The binder, an antibody Fv, covered a mostly helical surface of YfcL from Vibrionaceae, where acidic side chains lay around a hydrophobic patch. All structures and binding outcomes here were computed, and none was measured.

Target sequence: MIQEYEEKILDLIDAMVETASDDELFASGYLRGHISLAAADCEQEGMDEVATLKARVDESLKSNANELNPSDQVLVRNFWASLQEQAG

Starting design: VH: EVQLVESGGGLVQPGGSLRLSCAASGFTSGYQLMHWVRQAPGKGLEWVARIVIFYGATRYADSVKGRFTISADTSKNTAYLQMNSLRAEDTAVYYCSRQNISHSARTEVWGQGTLVTVSS VL: DIQMTQSPSSLSASVGDRVTITCRASQDIDYSLAWYQQKPGKAPKLLIYSADYLQSGVPSRFSGSRSGTDFTLTISSLQPEDFATYYCQQRYKVPTTFGQGTKVEIK

Computed backbone of the complex, before any changes:
Amino acid sequence: MIQEYEEKILDLIDAMVETASDDELFASGYLRGHISLAAADCEQEGMDEVATLKARVDESLKSNANELNPSDQVLVRNFWASLQEQAG
Amino acid sequence: EVQLVESGGGLVQPGGSLRLSCAASGFTSGYQLMHWVRQAPGKGLEWVARIVIFYGATRYADSVKGRFTISADTSKNTAYLQMNSLRAEDTAVYYCSRQNISHSARTEVWGQGTLVTVSS
Amino acid sequence: DIQMTQSPSSLSASVGDRVTITCRASQDIDYSLAWYQQKPGKAPKLLIYSADYLQSGVPSRFSGSRSGTDFTLTISSLQPEDFATYYCQQRYKVPTTFGQGTKVEIK
């Protein structure tokens, strides 16, 4: 469930790299770290629901937002939303 | 702190080849975006090529496609631009630039450039 | 390819003047625009990225703004060290094209 979803998200990121803008490349690299950590935390806690992963990623981005400028915060959130829409 | 030094420029005849190097000093991560940008004498900036180092994904300007190859050697923290079939219009100062695309704050660094002159 | 039309191509100004340089994209590029300063014999220096975000270490007299596909670099009070050529660059789509430059000269 979570592992399969994570793989789908990473496949979407990998597929876009050839044509990605500089902003998209930044957002993808930033999100990979947050998604991987959230998925690992869910696995250690015995959770496997995709909705739980999405909530954990959202919380991780929110709690680390102050390391990014406002424009980059919007960019990352919008990119994450777009990936979720494409992956289901 | 990353600093970039370009090298390999020089005088070459039309049809010749040169290999430019962009060596990074300081700490670097594997998730880097590298560009080559050139500036002909008295002219503006022209993007030439990029590589996404982790993926090895490359893109080129139409004016150099098929003649130039961008590559990277992560073990040496060095990117390269192999320039073949050089033409007079390739005469320029060639700059490299690097952007961080890891999960931390953005950074952008430029080298000081290396001059390529293509002339008979 | 996305074309960046920069204006003016040159301008003359005095220390203390307010200077405005514009850049128009041929299509929507969102906020994916950078401004650079370049002095003779030197590499370009990033001033602003994401249209309006000031790069670390750049003086606060520099600012950027966006209105649709029109982007503006403003220097609120020109200083002696600001006489240079300025370039915009779109970072939305490869090839990441530059404007032709604006030379700011002393009056």

Residues are numbered sequentially along each chain. Each step was compared with the baseline, the best design up to that point.

## Step 1: heavy 106 and light 53

Binding after heavy R106F + light Y53H was predicted to be weaker. Heavy Arg106 had formed salt bridges with target Asp23 and Asp72 and rested against Phe26, while light Tyr53 lay against target Asn69 and Pro70. The variant could not be placed reliably. Losing the positive charge was a plausible cause, though neither substitution was tested alone.

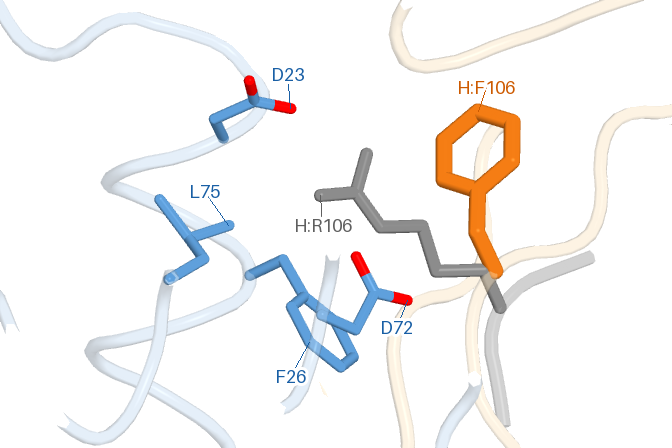
Heavy R106F, overlaid on the earlier pose near target Asp23, Phe26 and Asp72, with the old side chain gray, the new one orange and target residues blue. The close-ups each come from a single predicted structure, whose polar contacts are dashed; the description keeps to bonds found in a majority of the models.

## Step 2: heavy 55

With heavy Y55H, engagement with the target was expected to be roughly preserved. The CDR-H2 tyrosine had hydrogen-bonded to target Asp14 and Arg32 and packed against Asp14 and Val17. Histidine kept the Val17 contact and bonded to the Asp14 backbone. Heavy Tyr31 gained a bond to Asp14, perhaps compensating. The baseline stood.

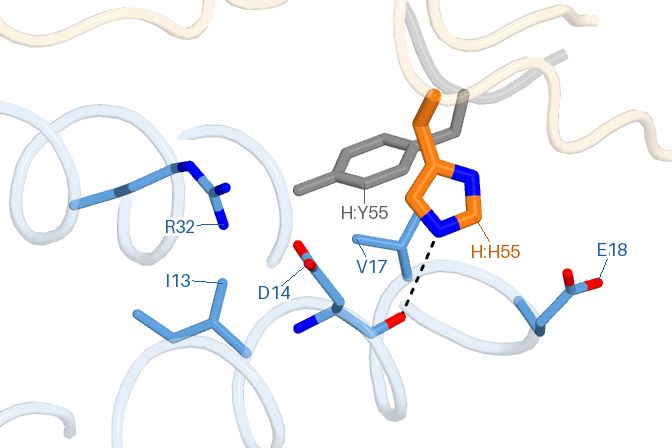
Heavy Y55H beside target Asp14, Val17 and Arg32.

## Step 3: heavy 55 and light 53

For heavy Y55V + light Y53F, predicted affinity held about steady. Valine only grazed target Asp14 and Val17, and phenylalanine kept target Asn69 but lost Pro70. Heavy Tyr31 again bonded to target Asp14, and light Arg91 gained a backbone hydrogen bond with target Asp22. Neither tyrosine hydroxyl appeared essential, but both tyrosines stayed.

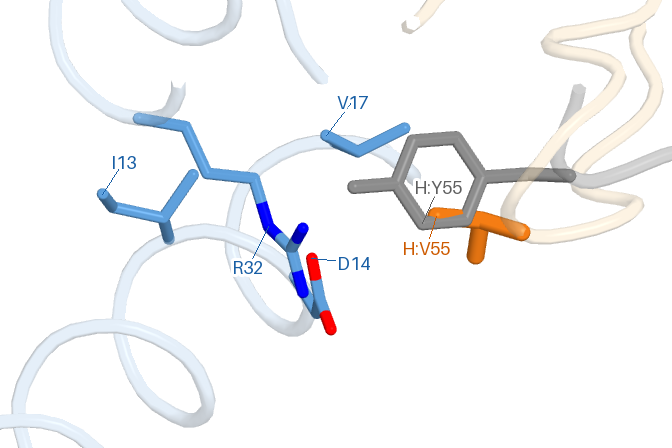
Heavy Y55V beside target Asp14, Val17 and Arg32.

## Step 4: heavy 106 and light 92

The modelled effect of heavy R106I + light Y92D on binding was detrimental. Isoleucine could not replace the arginine's salt bridges to target Asp23 and Asp72, whereas light Tyr92 had only brushed target Ser21. No dependable pose emerged, so the arginine's importance remained an inference.

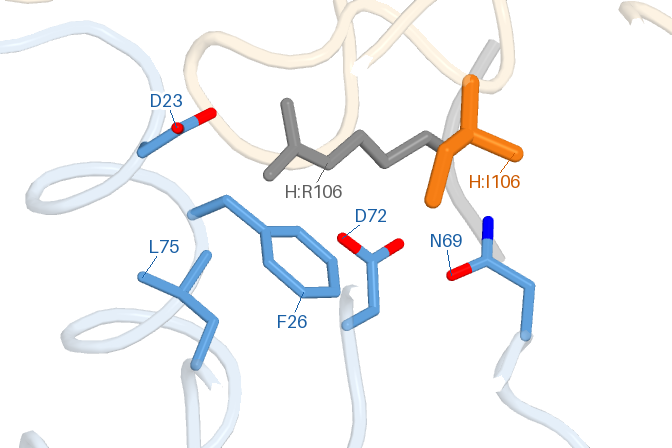
Heavy R106I, overlaid on the earlier pose near target Asp23, Phe26 and Asp72.

## Step 5: heavy 33 and light 50

Computed binding after heavy L33E + light S50A was weaker. Heavy Leu33, in CDR-H1, had packed against target Asp22 and Leu25, and light Ser50 had skimmed target Ser71 and Asp72. The variant's placement was uncertain, but a glutamate between an aspartate and a leucine would probably suit neither.

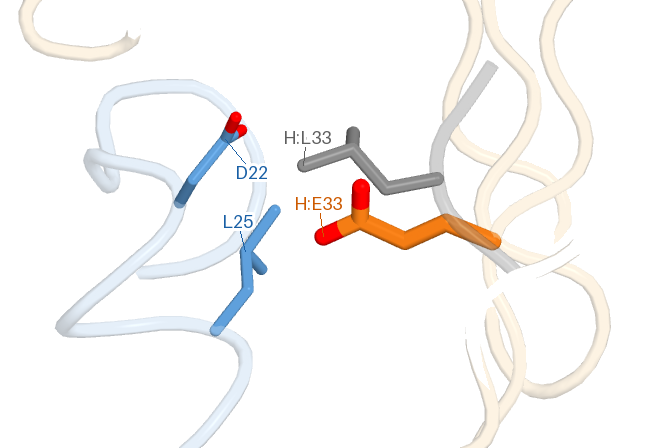
Heavy L33E beside target Asp22 and Leu25.

## Step 6: light 49 and 50

With light Y49Q + light S50L, engagement was predicted to be largely preserved. Glutamine at framework position 49 stayed at the fringe of target Asn69 and Asp72, as tyrosine had. Leucine turned a glancing contact with target Ser71 and Asp72 into packing, perhaps of little value against such polar partners. Neither was kept.

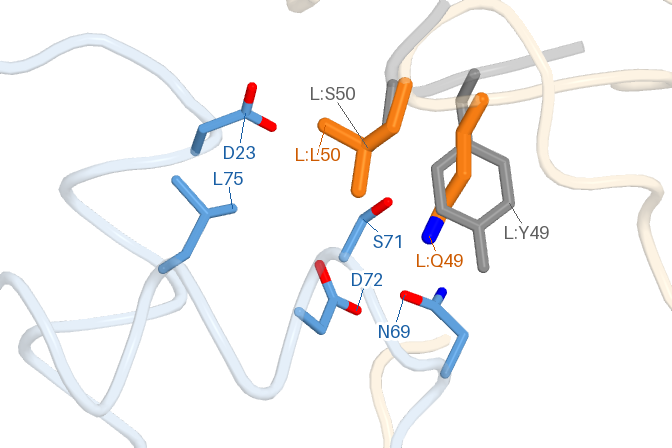
Light Y49Q + light S50L near target Asn69, Ser71 and Asp72.

## Step 7: light 49

For light Y49S, predicted affinity improved, and the variant became the baseline. Tyrosine had grazed target Asn69 and Asp72, while serine grazed only Asn69. No new contact explained the gain, though a smaller side chain may have eased the fit.

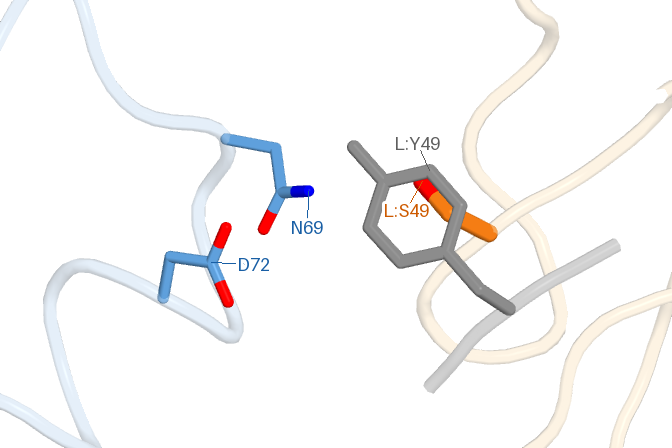
Light Y49S near target Asn69 and Asp72.

## Step 8: heavy 99 and light 92

The computed effect of heavy Q99M + light Y92D was favorable, and both were carried forward. Methionine gave up the glutamine's hydrogen bond to target Asp22 and found no stable partner. Light Asp92 kept the backbone bond to target Ser21 that tyrosine made in this baseline.

Heavy Arg50 traded bonds to the target Val17 and Glu18 backbone for a salt bridge with Asp22, and light Val94 settled against target Ser21. That rearrangement may have helped, but neither substitution could be credited alone. Y92D's presence here also pointed to R106I as the likelier liability in step 4.

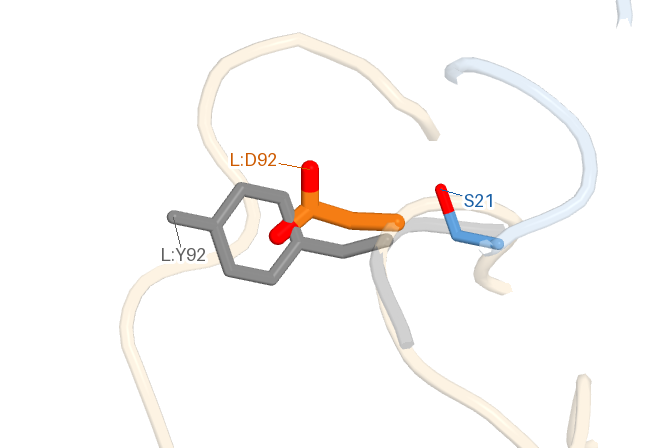
Light Y92D beside target Ser21.

## Step 9: light 91

Predicted binding after light R91Y was about the same. The CDR-L3 arginine had only skirted target Ser21, Asp22 and Asp23, so its charge apparently contributed little. Tyrosine packed against Asp23, but light Val94 lost its packing on target Ser21. The baseline was retained.

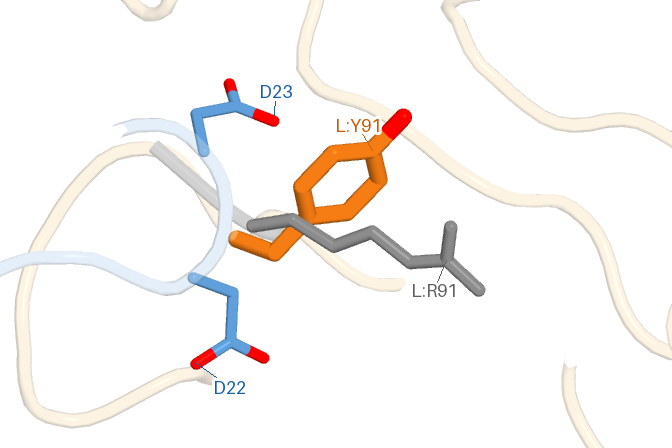
Light R91Y beside target Asp22 and Asp23.

## Step 10: light 32 and 49

With light S32D + light S49L, engagement was expected to be severely impaired. Light Ser32, in CDR-L1, had hydrogen-bonded to target Asp23, and aspartate put a negative charge beside it instead. Leucine lost the faint contact with target Asn69, and light Val94 left target Ser21. Repulsion was the likeliest cause, although the leucine may have contributed.

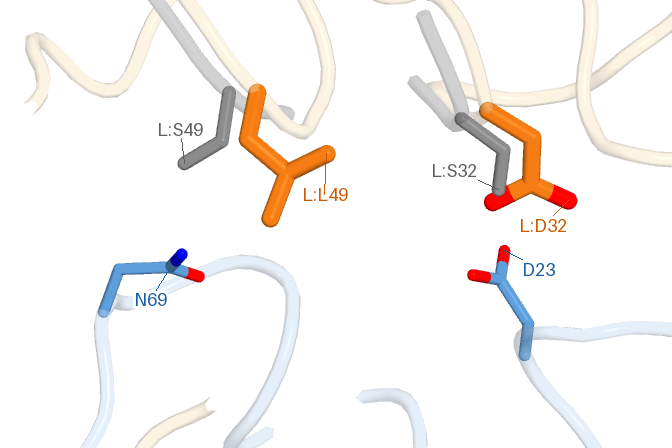
Light S32D + light S49L near target Asp23 and Asn69.

## Step 11: heavy 103 and light 53

For heavy H103L + light Y53N, modelled affinity declined sharply. Leucine still lay against target Gly33, and asparagine against target Asn69. Heavy Arg50 gained packing on target Leu25, while light Val94 lost it on target Ser21. These shifts hardly explained so large a drop, though both substitutions removed a flat ring.

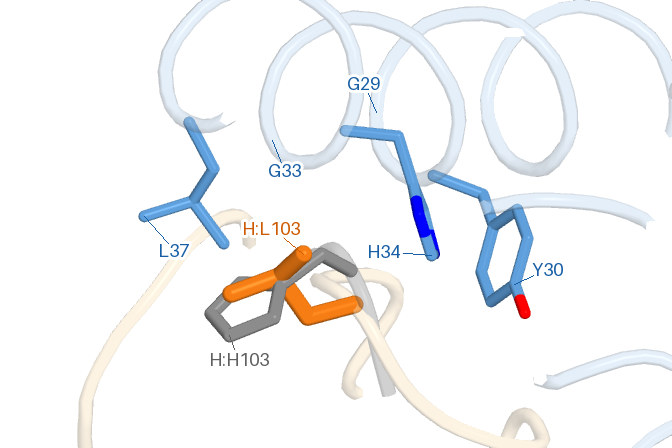
Heavy H103L near target Gly33, His34 and Leu37.

## Step 12: heavy 104 and 106

The predicted effect of heavy S104I + heavy R106F was strongly detrimental. Heavy Ser104 had lightly touched target Phe26, Tyr30 and Glu67. Isoleucine added bulk there, while phenylalanine removed the charge that paired with target Asp23 and Asp72. As with every replacement of heavy Arg106, no reliable pose resulted.

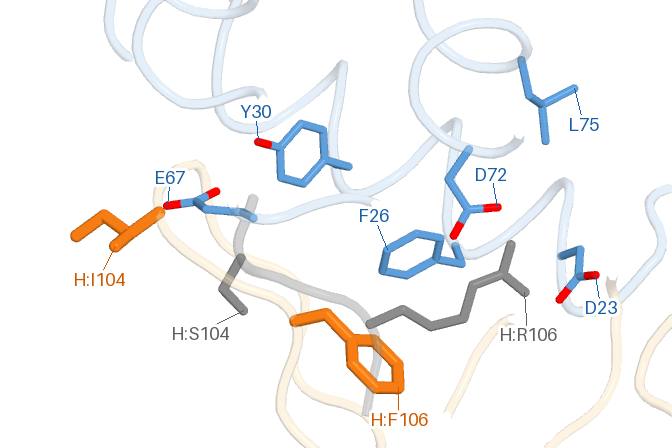
Heavy S104I + heavy R106F near target Asp23, Phe26, Tyr30 and Asp72.

## Step 13: heavy 101 and light 94

Binding after heavy I101L + light V94A was computed to be stronger, making this the baseline. Leucine, in CDR-H3, kept target Leu25 but let go of Phe26. Alanine only brushed target Thr19, Ala20 and Ser21, where valine had packed on Ser21. Heavy His103 gained target His34 and light Tyr53 regained target Pro70, suggesting that the pair let the binder seat better.

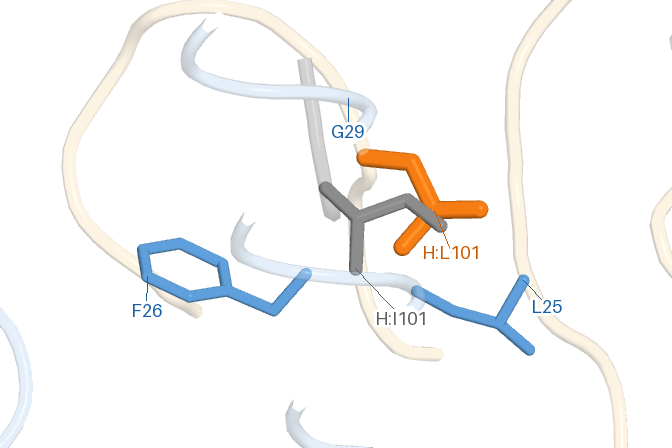
Heavy I101L beside target Leu25, Phe26 and Gly29.

## Step 14: light 49

With light S49Y, engagement was predicted to be impaired. The restored tyrosine again grazed target Asp72 as well as Asn69, without forming a firm contact. This mirrored step 7 in a later background and supported keeping serine.

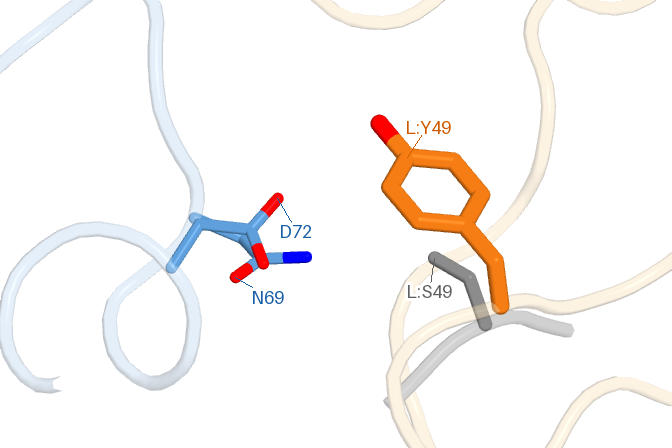
Light S49Y near target Asn69 and Asp72.

## Step 15: heavy 102 and light 32

For heavy S102T + light S32Y, predicted affinity fell steeply. Threonine skimmed target Gly29 and Tyr30 as serine had. Tyrosine replaced the hydrogen bond to target Asp23 with packing. Heavy Leu101 gained target Phe26, but light Ser50 lost its bond to target Asn69, and light Arg91 its backbone bond to Asp23. The bulky ring probably disturbed this polar network, though it was not tested alone.

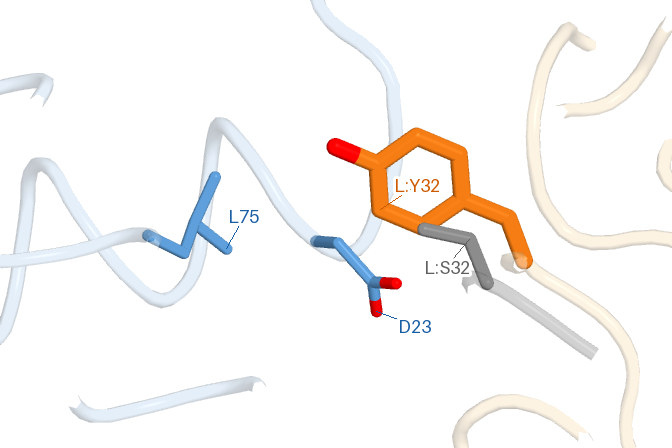
Light S32Y beside target Asp23 and Leu75.

## The resulting design

The best design came from step 13 and carried heavy Q99M + I101L and light Y49S + Y92D + V94A. It was predicted to bind far better than the start, with moderate confidence in the modelled interface.

Final design: VH: EVQLVESGGGLVQPGGSLRLSCAASGFTSGYQLMHWVRQAPGKGLEWVARIVIFYGATRYADSVKGRFTISADTSKNTAYLQMNSLRAEDTAVYYCSRMNLSHSARTEVWGQGTLVTVSS VL: DIQMTQSPSSLSASVGDRVTITCRASQDIDYSLAWYQQKPGKAPKLLISSADYLQSGVPSRFSGSRSGTDFTLTISSLQPEDFATYYCQQRDKAPTTFGQGTKVEIK

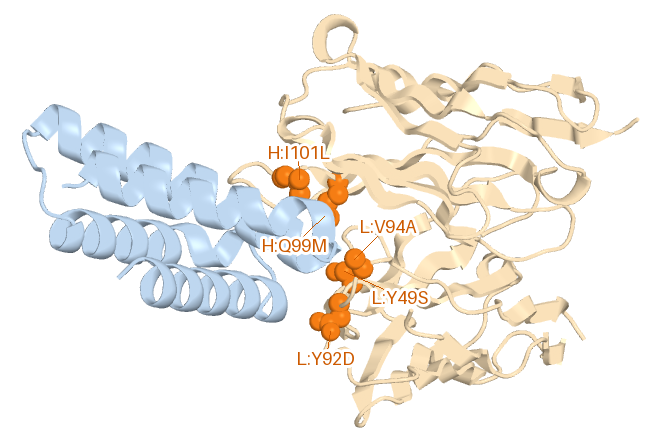
The whole final complex, with the target pale blue, the binder pale orange and side chains that differ from the start as orange spheres.

## What this target wants

The predictions favored complementing the target's aspartates: heavy Arg106 bridging Asp23 and Asp72, heavy Arg50 and His35 engaging Asp22, and a small hydrogen-bond donor, light Ser32, beside Asp23. They also favored aliphatic side chains at heavy 33, 52 and 101 over target Leu25, with heavy Val52 also covering Val17.

Toward the edges, the favored design kept rings at heavy 103, against target Gly33, His34 and Leu37, and at light 53, against target Asn69 and Pro70. Serine was preferred to tyrosine at light 49, the only gain traced to a single substitution. Heavy 55 and light 91 tolerated change.

The predictions argued against hydrophobic replacements for heavy Arg106, an acid at heavy 33, and an acid or bulky ring at light 32, although each of these warnings came from paired substitutions.